A binder for this site on TrpR YerC/YecD, a protein from Coriobacteriia, has to satisfy two kinds of chemistry at once. The mostly helical surface places alanines and tyrosine rings, which can be buried against nonpolar groups, right beside an arginine and a lysine, whose positive charges need water or a polar partner.

The target sequence is: MVAKRAFTKRASDLELQRLYRAFATLDDPAEVKALMDDLCTIREVDEMAQRLDVAFRLDAGESYTAIQEQTGISAATIARVSKCLNYGAQGYRRVIDGEQ

The starting design, a helical minibinder of 94 residues, is: SMSLKEAGKKAFNAVIAEAGPEERKKLKKLKDLFLWLVKALEKKGSDKEVAEELYEVLEEVLEIIEKSGISEKLREKIERLRERIEEYLKELEQ

Structure prediction before any mutation:
Amino acid sequence: MVAKRAFTKRASDLELQRLYRAFATLDDPAEVKALMDDLCTIREVDEMAQRLDVAFRLDAGESYTAIQEQTGISAATIARVSKCLNYGAQGYRRVIDGEQ
Amino acid sequence: SMSLKEAGKKAFNAVIAEAGPEERKKLKKLKDLFLWLVKALEKKGSDKEVAEELYEVLEEVLEIIEKSGISEKLREKIERLRERIEEYLKELEQ
């Protein structure tokens, strides 16, 4: 028997494309904030903001230890962000380079 | 037996020595991350998420090895490290 619970956890391609297009149509932070506030828990938004901050710190040359001491973010999270920044989908890279 | 830290240093250094310039840069970053995570694992004693990240670091190294001319003997050294992390994760699932 195929694991039914695993399939019910995944969004369809159509659902994912709707999500991506919804964010792509927003022009300013207030609109993005409104959508994120409706989609996410406070904890989920905080965790995304923390991951992005780690990416900016790593790009700026901060050490893993310094980031952990200054932010309190777990080693597992810092490692995950480091790997995505260096070899991921380039989402962090595009945002960071856009900020200049 | 050799500690995870010492086995990791030895394996990474051997792979880096055979790597070309671009691969060497990537492998040095992965080595630094690996050793930092090992230190984090030792500090907490038991941390499933850190161990999972260690496993993924080794997966990235193996992918670099596969795409380069690095010897199978060195690939096996990295695979043994991955097996040690996998065994650690299995014990945590108990």

All structures and binding outcomes here are computed predictions, and none has been measured in an experiment.

At the start, the binder meets the target with its second and third helices. From helix 2, Leu33, Trp36 and Leu37 cover a patch around the target's Tyr64, Ala75 and Ala79, while Lys26 rests against the target's Tyr87. From helix 3, Glu53 forms salt bridges with the target's Arg80 and Lys83, and Glu56 pairs with the same lysine.

Every swap is made in the binder. Each mutant is compared with the parent, meaning the best design so far, and its swaps are carried forward only if it does better.

## Position 50

The swap V50F scores far below the parent. Val50, in helix 3, only grazes the target's Ala75 and Ala76, and with phenylalanine there the binder cannot be placed reliably on the target. A light contact need not mean spare room: the ring may simply be too large for this space.

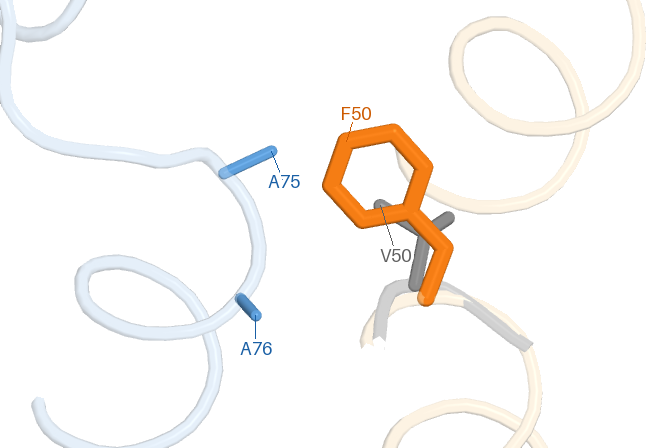
V50F beside the target's Ala75 and Ala76, with the old side chain in gray, the new one in orange and target residues in blue. These views use one predicted model apiece and draw its polar contacts as dashes; the text counts only contacts that most of the models share.

## Position 91

E91K leaves predicted affinity about where it was. Neither glutamate nor lysine at this helix 4 position keeps up any contact with the target, which probably explains why even a charge reversal is tolerated. The parent retains Glu91.

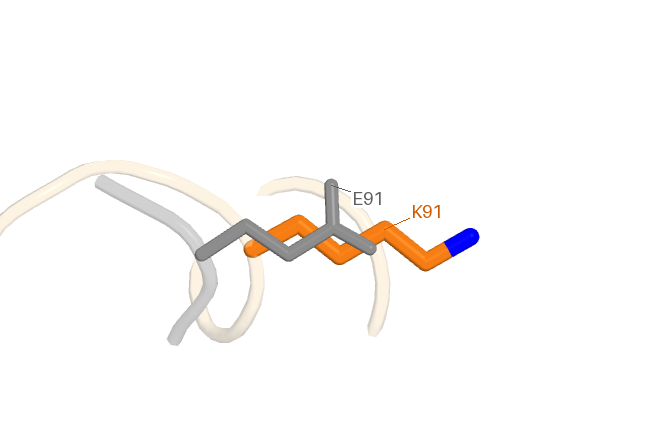
E91K, with no target residue near enough to be drawn.

## Position 56

With E56Q, the mutant scores about level with the parent. Glu56 in helix 3 forms a salt bridge with the target's Lys83, and glutamine makes a hydrogen bond to it instead. A neutral partner of similar length appears to serve as well as the acid, but without a gain the swap is dropped.

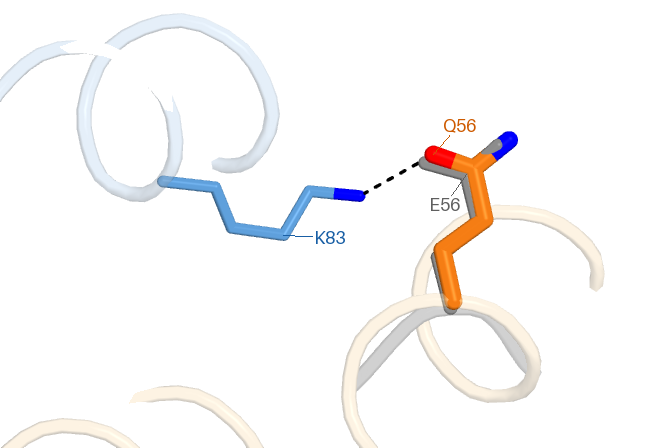
E56Q and the target's Lys83.

## Position 36

W36S is predicted to impair binding severely. Trp36 in helix 2 lies against the target's Tyr64, Gln68, Ala75 and Ile78 and hydrogen-bonds to its Thr65. An indole suits this mixed patch because it combines a broad nonpolar face with a hydrogen-bond donor. Serine has neither the surface nor the reach, a likely reason why the mutant finds no convincing binding position.

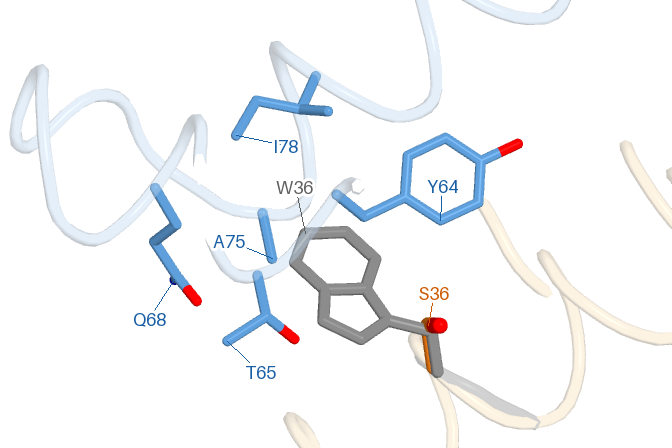
W36S laid onto the parent's pose, among the target's Tyr64, Thr65, Gln68, Ala75 and Ile78.

## Position 30

With L30A, predicted affinity increases. Leu30 in helix 2 has no lasting contact with the target, whereas Ala30 hydrogen-bonds through its backbone to the target's Tyr87. The binder's Glu56 and Val57 also settle against the target's Lys83. Removing bulk plausibly lets the two surfaces draw closer, so a smaller residue yields more contact. This mutant becomes the parent.

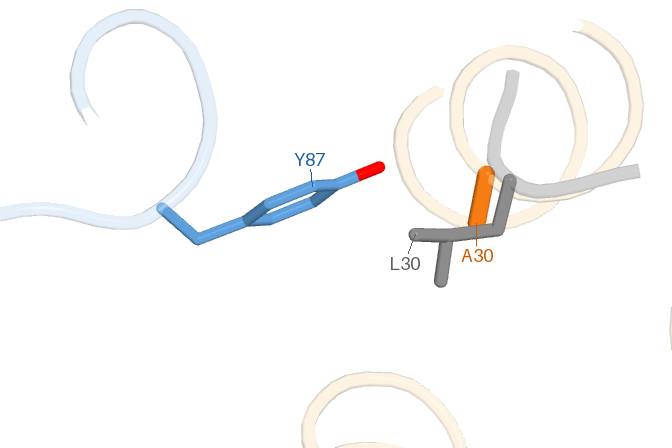
L30A next to the target's Tyr87.

## Position 36 again

W36A scores far below the new parent. A methyl group replaces the ring that spans the target's Tyr64, Gln68, Ala75 and Ile78 and bonds to its Thr65, and the modelled complex again becomes unreliable. Since small polar and small nonpolar replacements fare alike, the loss of the indole is the likely cause.

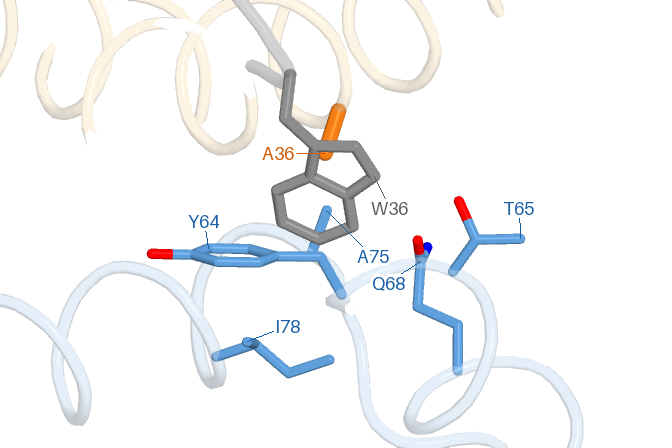
W36A among the target's Tyr64, Thr65, Gln68, Ala75 and Ile78.

## Tyrosine at position 30

For A30Y, the predicted effect is negative. The backbone hydrogen bond to the target's Tyr87 disappears, and the new ring only brushes that residue. The binder's Glu56 and Val57 lose their packing against the target's Lys83, although its Glu60 gains a salt bridge to that lysine. Restoring bulk thus undoes the contacts that came with alanine, which supports the idea of a close approach.

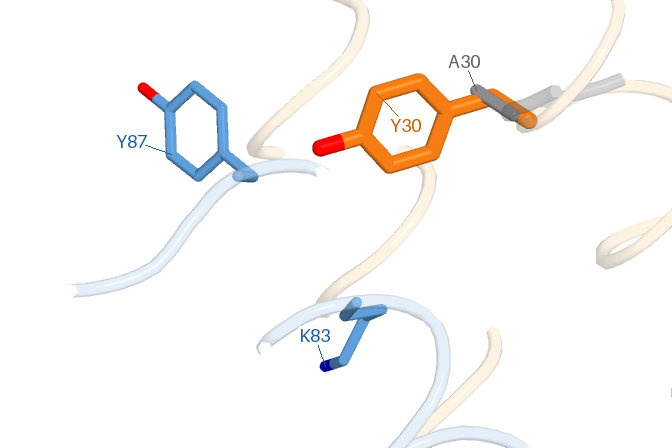
A30Y with the target's Lys83 and Tyr87.

## Lysine at position 30

A30K is predicted to impair binding greatly. Where Ala30 bonds to the target's Tyr87, the lysine mutant gives no trustworthy arrangement at all. Size may again be at fault, perhaps compounded by a positive charge near a basic surface. Alanine outperforms leucine, tyrosine and lysine here, and it stays.

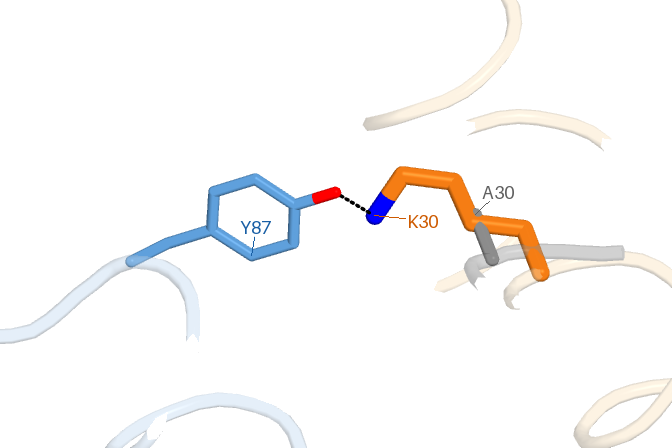
A30K beside the target's Tyr87.

## Position 32

With D32W, predicted affinity decreases sharply. Both aspartate and tryptophan at this helix 2 position make only glancing contact with the target's Tyr64, so the contacts do not explain the drop.

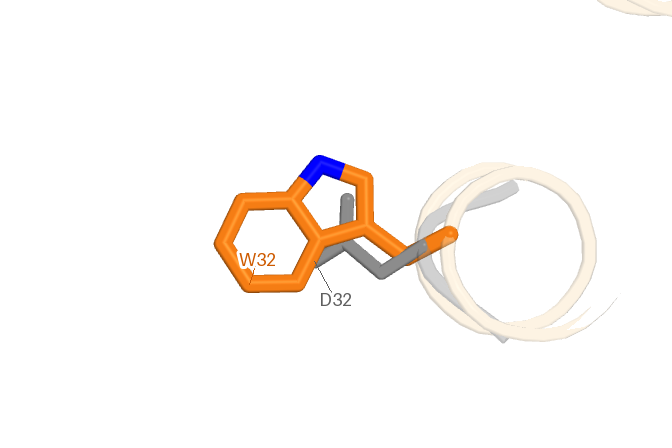
D32W, with no target residue within drawing distance.

## Positions 33 and 40

Together, L33F and A40S score far below the parent. Both lie in helix 2, where Leu33 fits among the target's Tyr64, Ala79 and Lys83, and Ala40 just reaches its Ala75. The double mutant has no dependable placement. Phenylalanine might crowd a snug site, or serine might weaken the helix, but their effects cannot be separated.

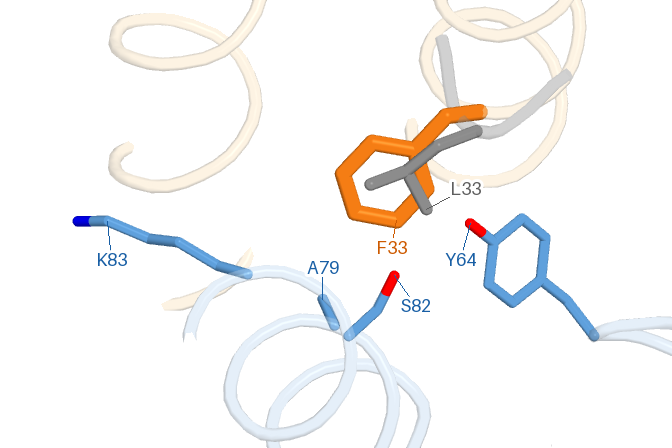
L33F among the target's Tyr64, Ala79, Ser82 and Lys83.

## Positions 44 and 58

The pair K44Q and L58A is predicted to improve binding. Neither position 44 in helix 2 nor position 58 in helix 3 holds a contact with the target, before or after. The contacts therefore offer no explanation. An indirect effect through charge or helix packing is possible, though neither swap can take the credit alone. Both pass into the new parent.

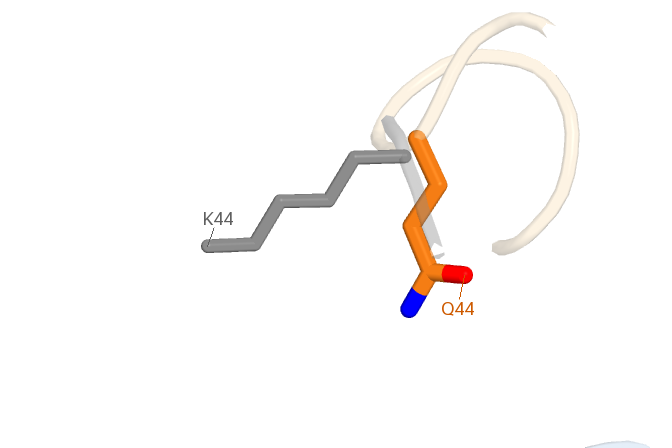
K44Q, with no target residue close enough to show.

## Positions 33 and 53

Combining L33F with E53D has a strongly negative predicted effect. In the parent, Leu33 contacts the target's Tyr64, Ala79 and Lys83, while Glu53 in helix 3 stretches over the target's Ala76, Ala79 and Arg80 and forms a salt bridge with that same Lys83. With both central residues altered, the binder has no well-defined position. This mutant alone cannot tell us which swap is responsible.

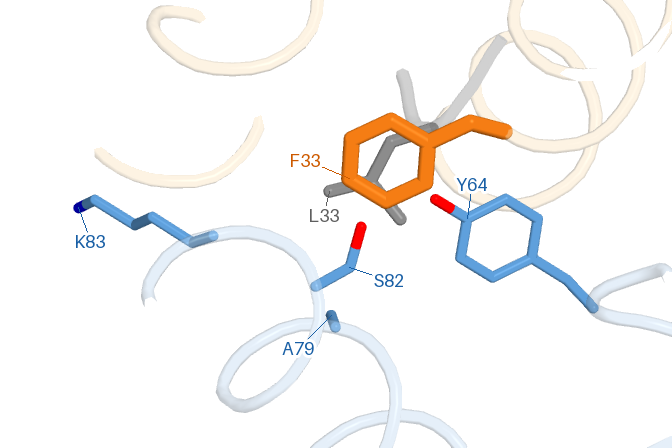
L33F in this mutant, with the target's Tyr64, Ala79, Ser82 and Lys83.

## Position 53

E53D by itself scores far below the parent, again without a reliable complex. Aspartate keeps the charge but is one methylene shorter. It probably cannot both lie across the target's Ala76, Ala79 and Arg80 and reach its Lys83 as glutamate does. This swap is enough to account for the preceding result, so the effect of L33F alone remains unknown.

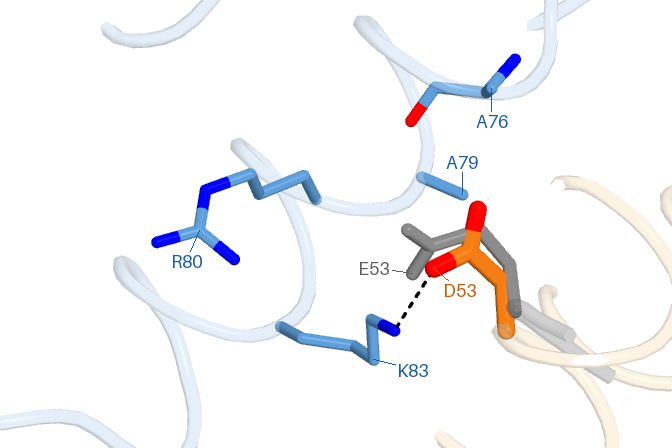
E53D facing the target's Ala76, Ala79, Arg80 and Lys83.

## Positions 49 and 60

With E49Y and E60W, both in helix 3, predicted affinity decreases steeply. Position 49 skims the target's Ala76 with either side chain. Glu60 rests on the target's Tyr87, and Trp60 extends that contact to its Lys83 and Asn86. The binder's Lys29 also gains contact with the target's Asn86, and the binder's Glu63 a hydrogen bond to Tyr87.

In exchange, the binder's Lys26 and Ala30 lose their backbone hydrogen bonds to that tyrosine, and Lys26 no longer lies against it. The large indole may displace helix 2 from the tyrosine, although E49Y could also contribute. New contacts have to be weighed against those they replace.

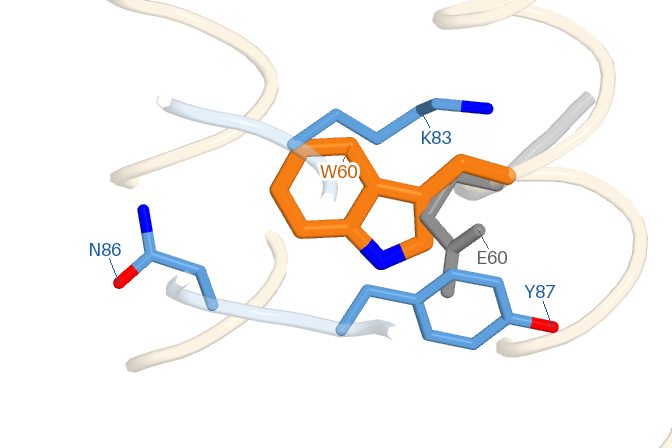
E60W with the target's Lys83, Asn86 and Tyr87.

## Position 26

K26M is predicted to impair binding. At this helix 2 position, methionine keeps both the backbone hydrogen bond and the packing that lysine makes with the target's Tyr87. The differences appear in helix 3, where Glu56 and Val57 stop packing against the target's Lys83, and Glu60 shifts from the tyrosine to that lysine. The cost may come from this rearrangement, since the local contacts are unchanged.

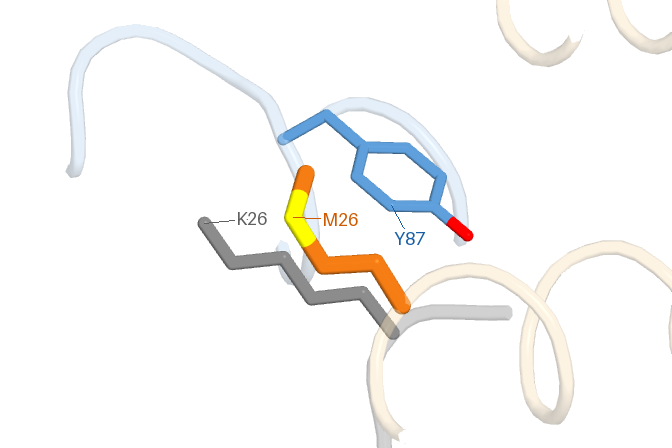
K26M against the target's Tyr87.

## Positions 48 and 53

The mutant carrying K48E and E53A scores below the parent. Position 48 in helix 3 makes no sustained contact in either form. Ala53 gives up glutamate's packing and its salt bridge to the target's Lys83, keeping only a faint touch on the target's Ala79. The binder's Leu33 and Val57 also come away from that lysine.

These losses point to E53A, though it is not isolated. The penalty is milder than for aspartate, perhaps because a misplaced charge costs more than an absent one, or because K48E partly compensates.

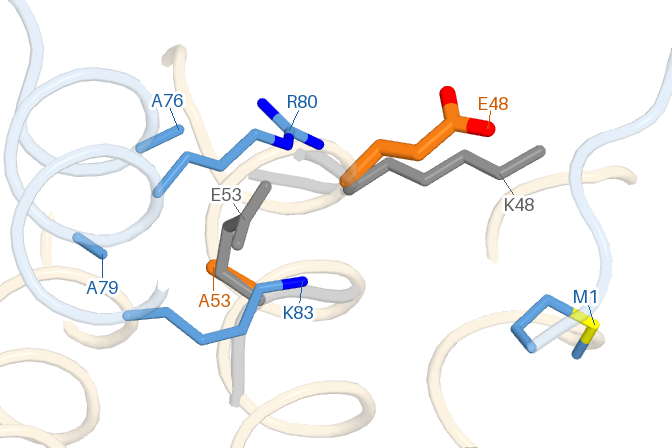
E53A and K48E, with the target's Met1, Ala76, Ala79, Arg80 and Lys83.

## Position 60

E60I scores above the parent. Glu60 leans on the target's Tyr87, whereas Ile60 lies against both that ring and the target's Lys83. Lysine has a long hydrocarbon stem beneath its charge, so a nonpolar neighbor can suit it well. Isoleucine seems compact enough to fit without the disruption of helix 2 contacts seen in the tryptophan-containing mutant. The swap joins the parent.

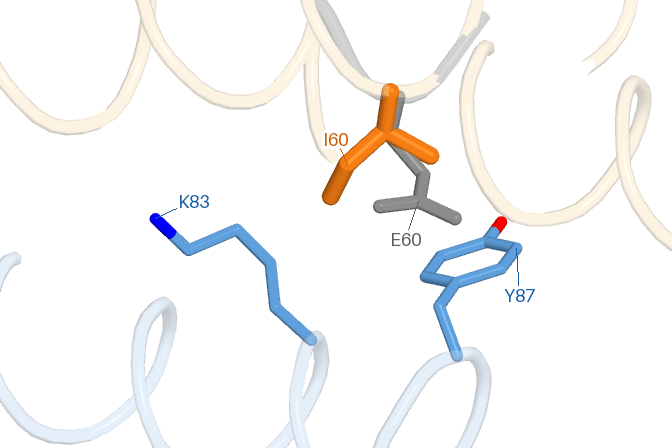
E60I beside the target's Lys83 and Tyr87.

## Positions 33 and 55

For L33A with Y55R, the predicted effect is strongly negative. Ala33 still meets the target's Tyr64 but lacks leucine's contacts with its Ala79 and Lys83. In helix 3, Arg55 loses the contact that Tyr55 makes with the target's Met1. Packing also lapses between the binder's Glu53 and the target's Ala79, and between the binder's Glu56 and Val57 and the target's Lys83. Both swaps remove nonpolar contact, so either could contribute.

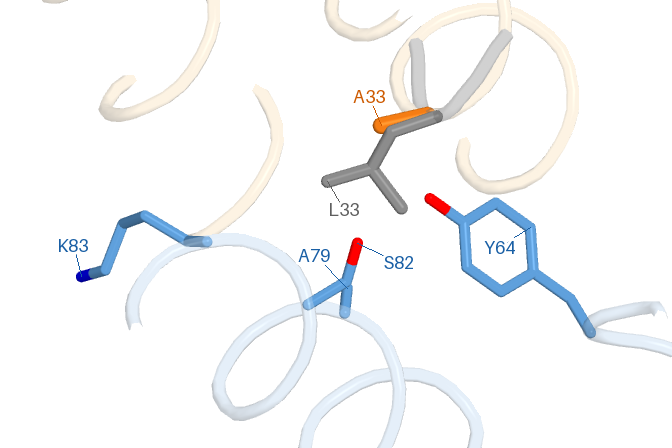
L33A among the target's Tyr64, Ala79, Ser82 and Lys83.

## Position 92

L92I makes no appreciable difference to predicted binding. Neither isomer at this helix 4 position engages the target consistently, so a neutral result is unsurprising. Leu92 stays.

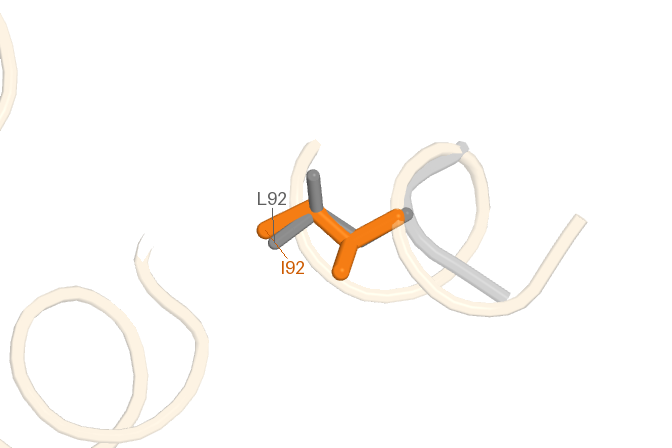
L92I, with no target residue near enough to appear.

## What this target wants

The best design carries L30A, K44Q, L58A and E60I. It scores far above the starting design, and its interface is predicted with confidence.

Its sequence is: SMSLKEAGKKAFNAVIAEAGPEERKKLKKAKDLFLWLVKALEKQGSDKEVAEELYEVAEIVLEIIEKSGISEKLREKIERLRERIEEYLKELEQ

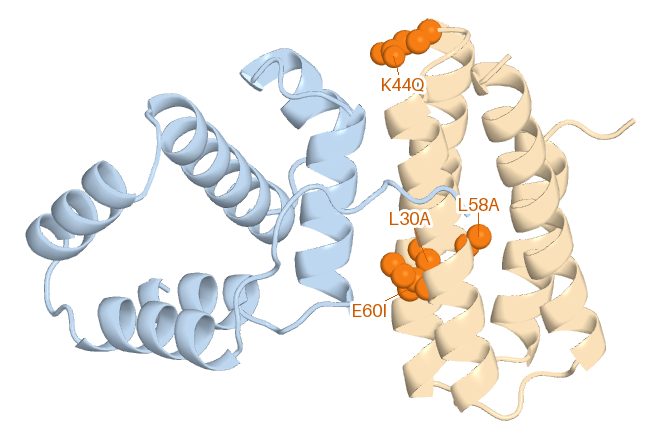
The whole final complex, with the target in pale blue, the binder in pale orange and the side chains that differ from the start as orange spheres.

The predictions favor a nonpolar face on binder helix 2. Trp36 covers the target's Tyr64, Gln68, Ala75 and Ile78 and bonds to its Thr65, while the binder's Leu33 and Leu37 cover the target's Ala79. Earlier in that helix, Lys26 and a small residue at position 30 are preferred, both offering backbone hydrogen bonds to the target's Tyr87, and Lys29 engages the target's Asn86.

On helix 3, they favor a full-length glutamate at position 53, which in the final design pairs with the target's Arg80 and Lys83. That lysine is best met with both kinds of chemistry: a polar partner at binder position 56, either glutamate or glutamine, and compact nonpolar neighbors in Val57 and Ile60.

The predictions argue against shrinking the binder's Trp36 or Glu53, enlarging Ala30, replacing Lys26 with methionine, or introducing Trp32 or Phe50. Changes to the binder's Leu33 or Tyr55, and tryptophan at position 60, also look risky, though that evidence comes only from paired swaps.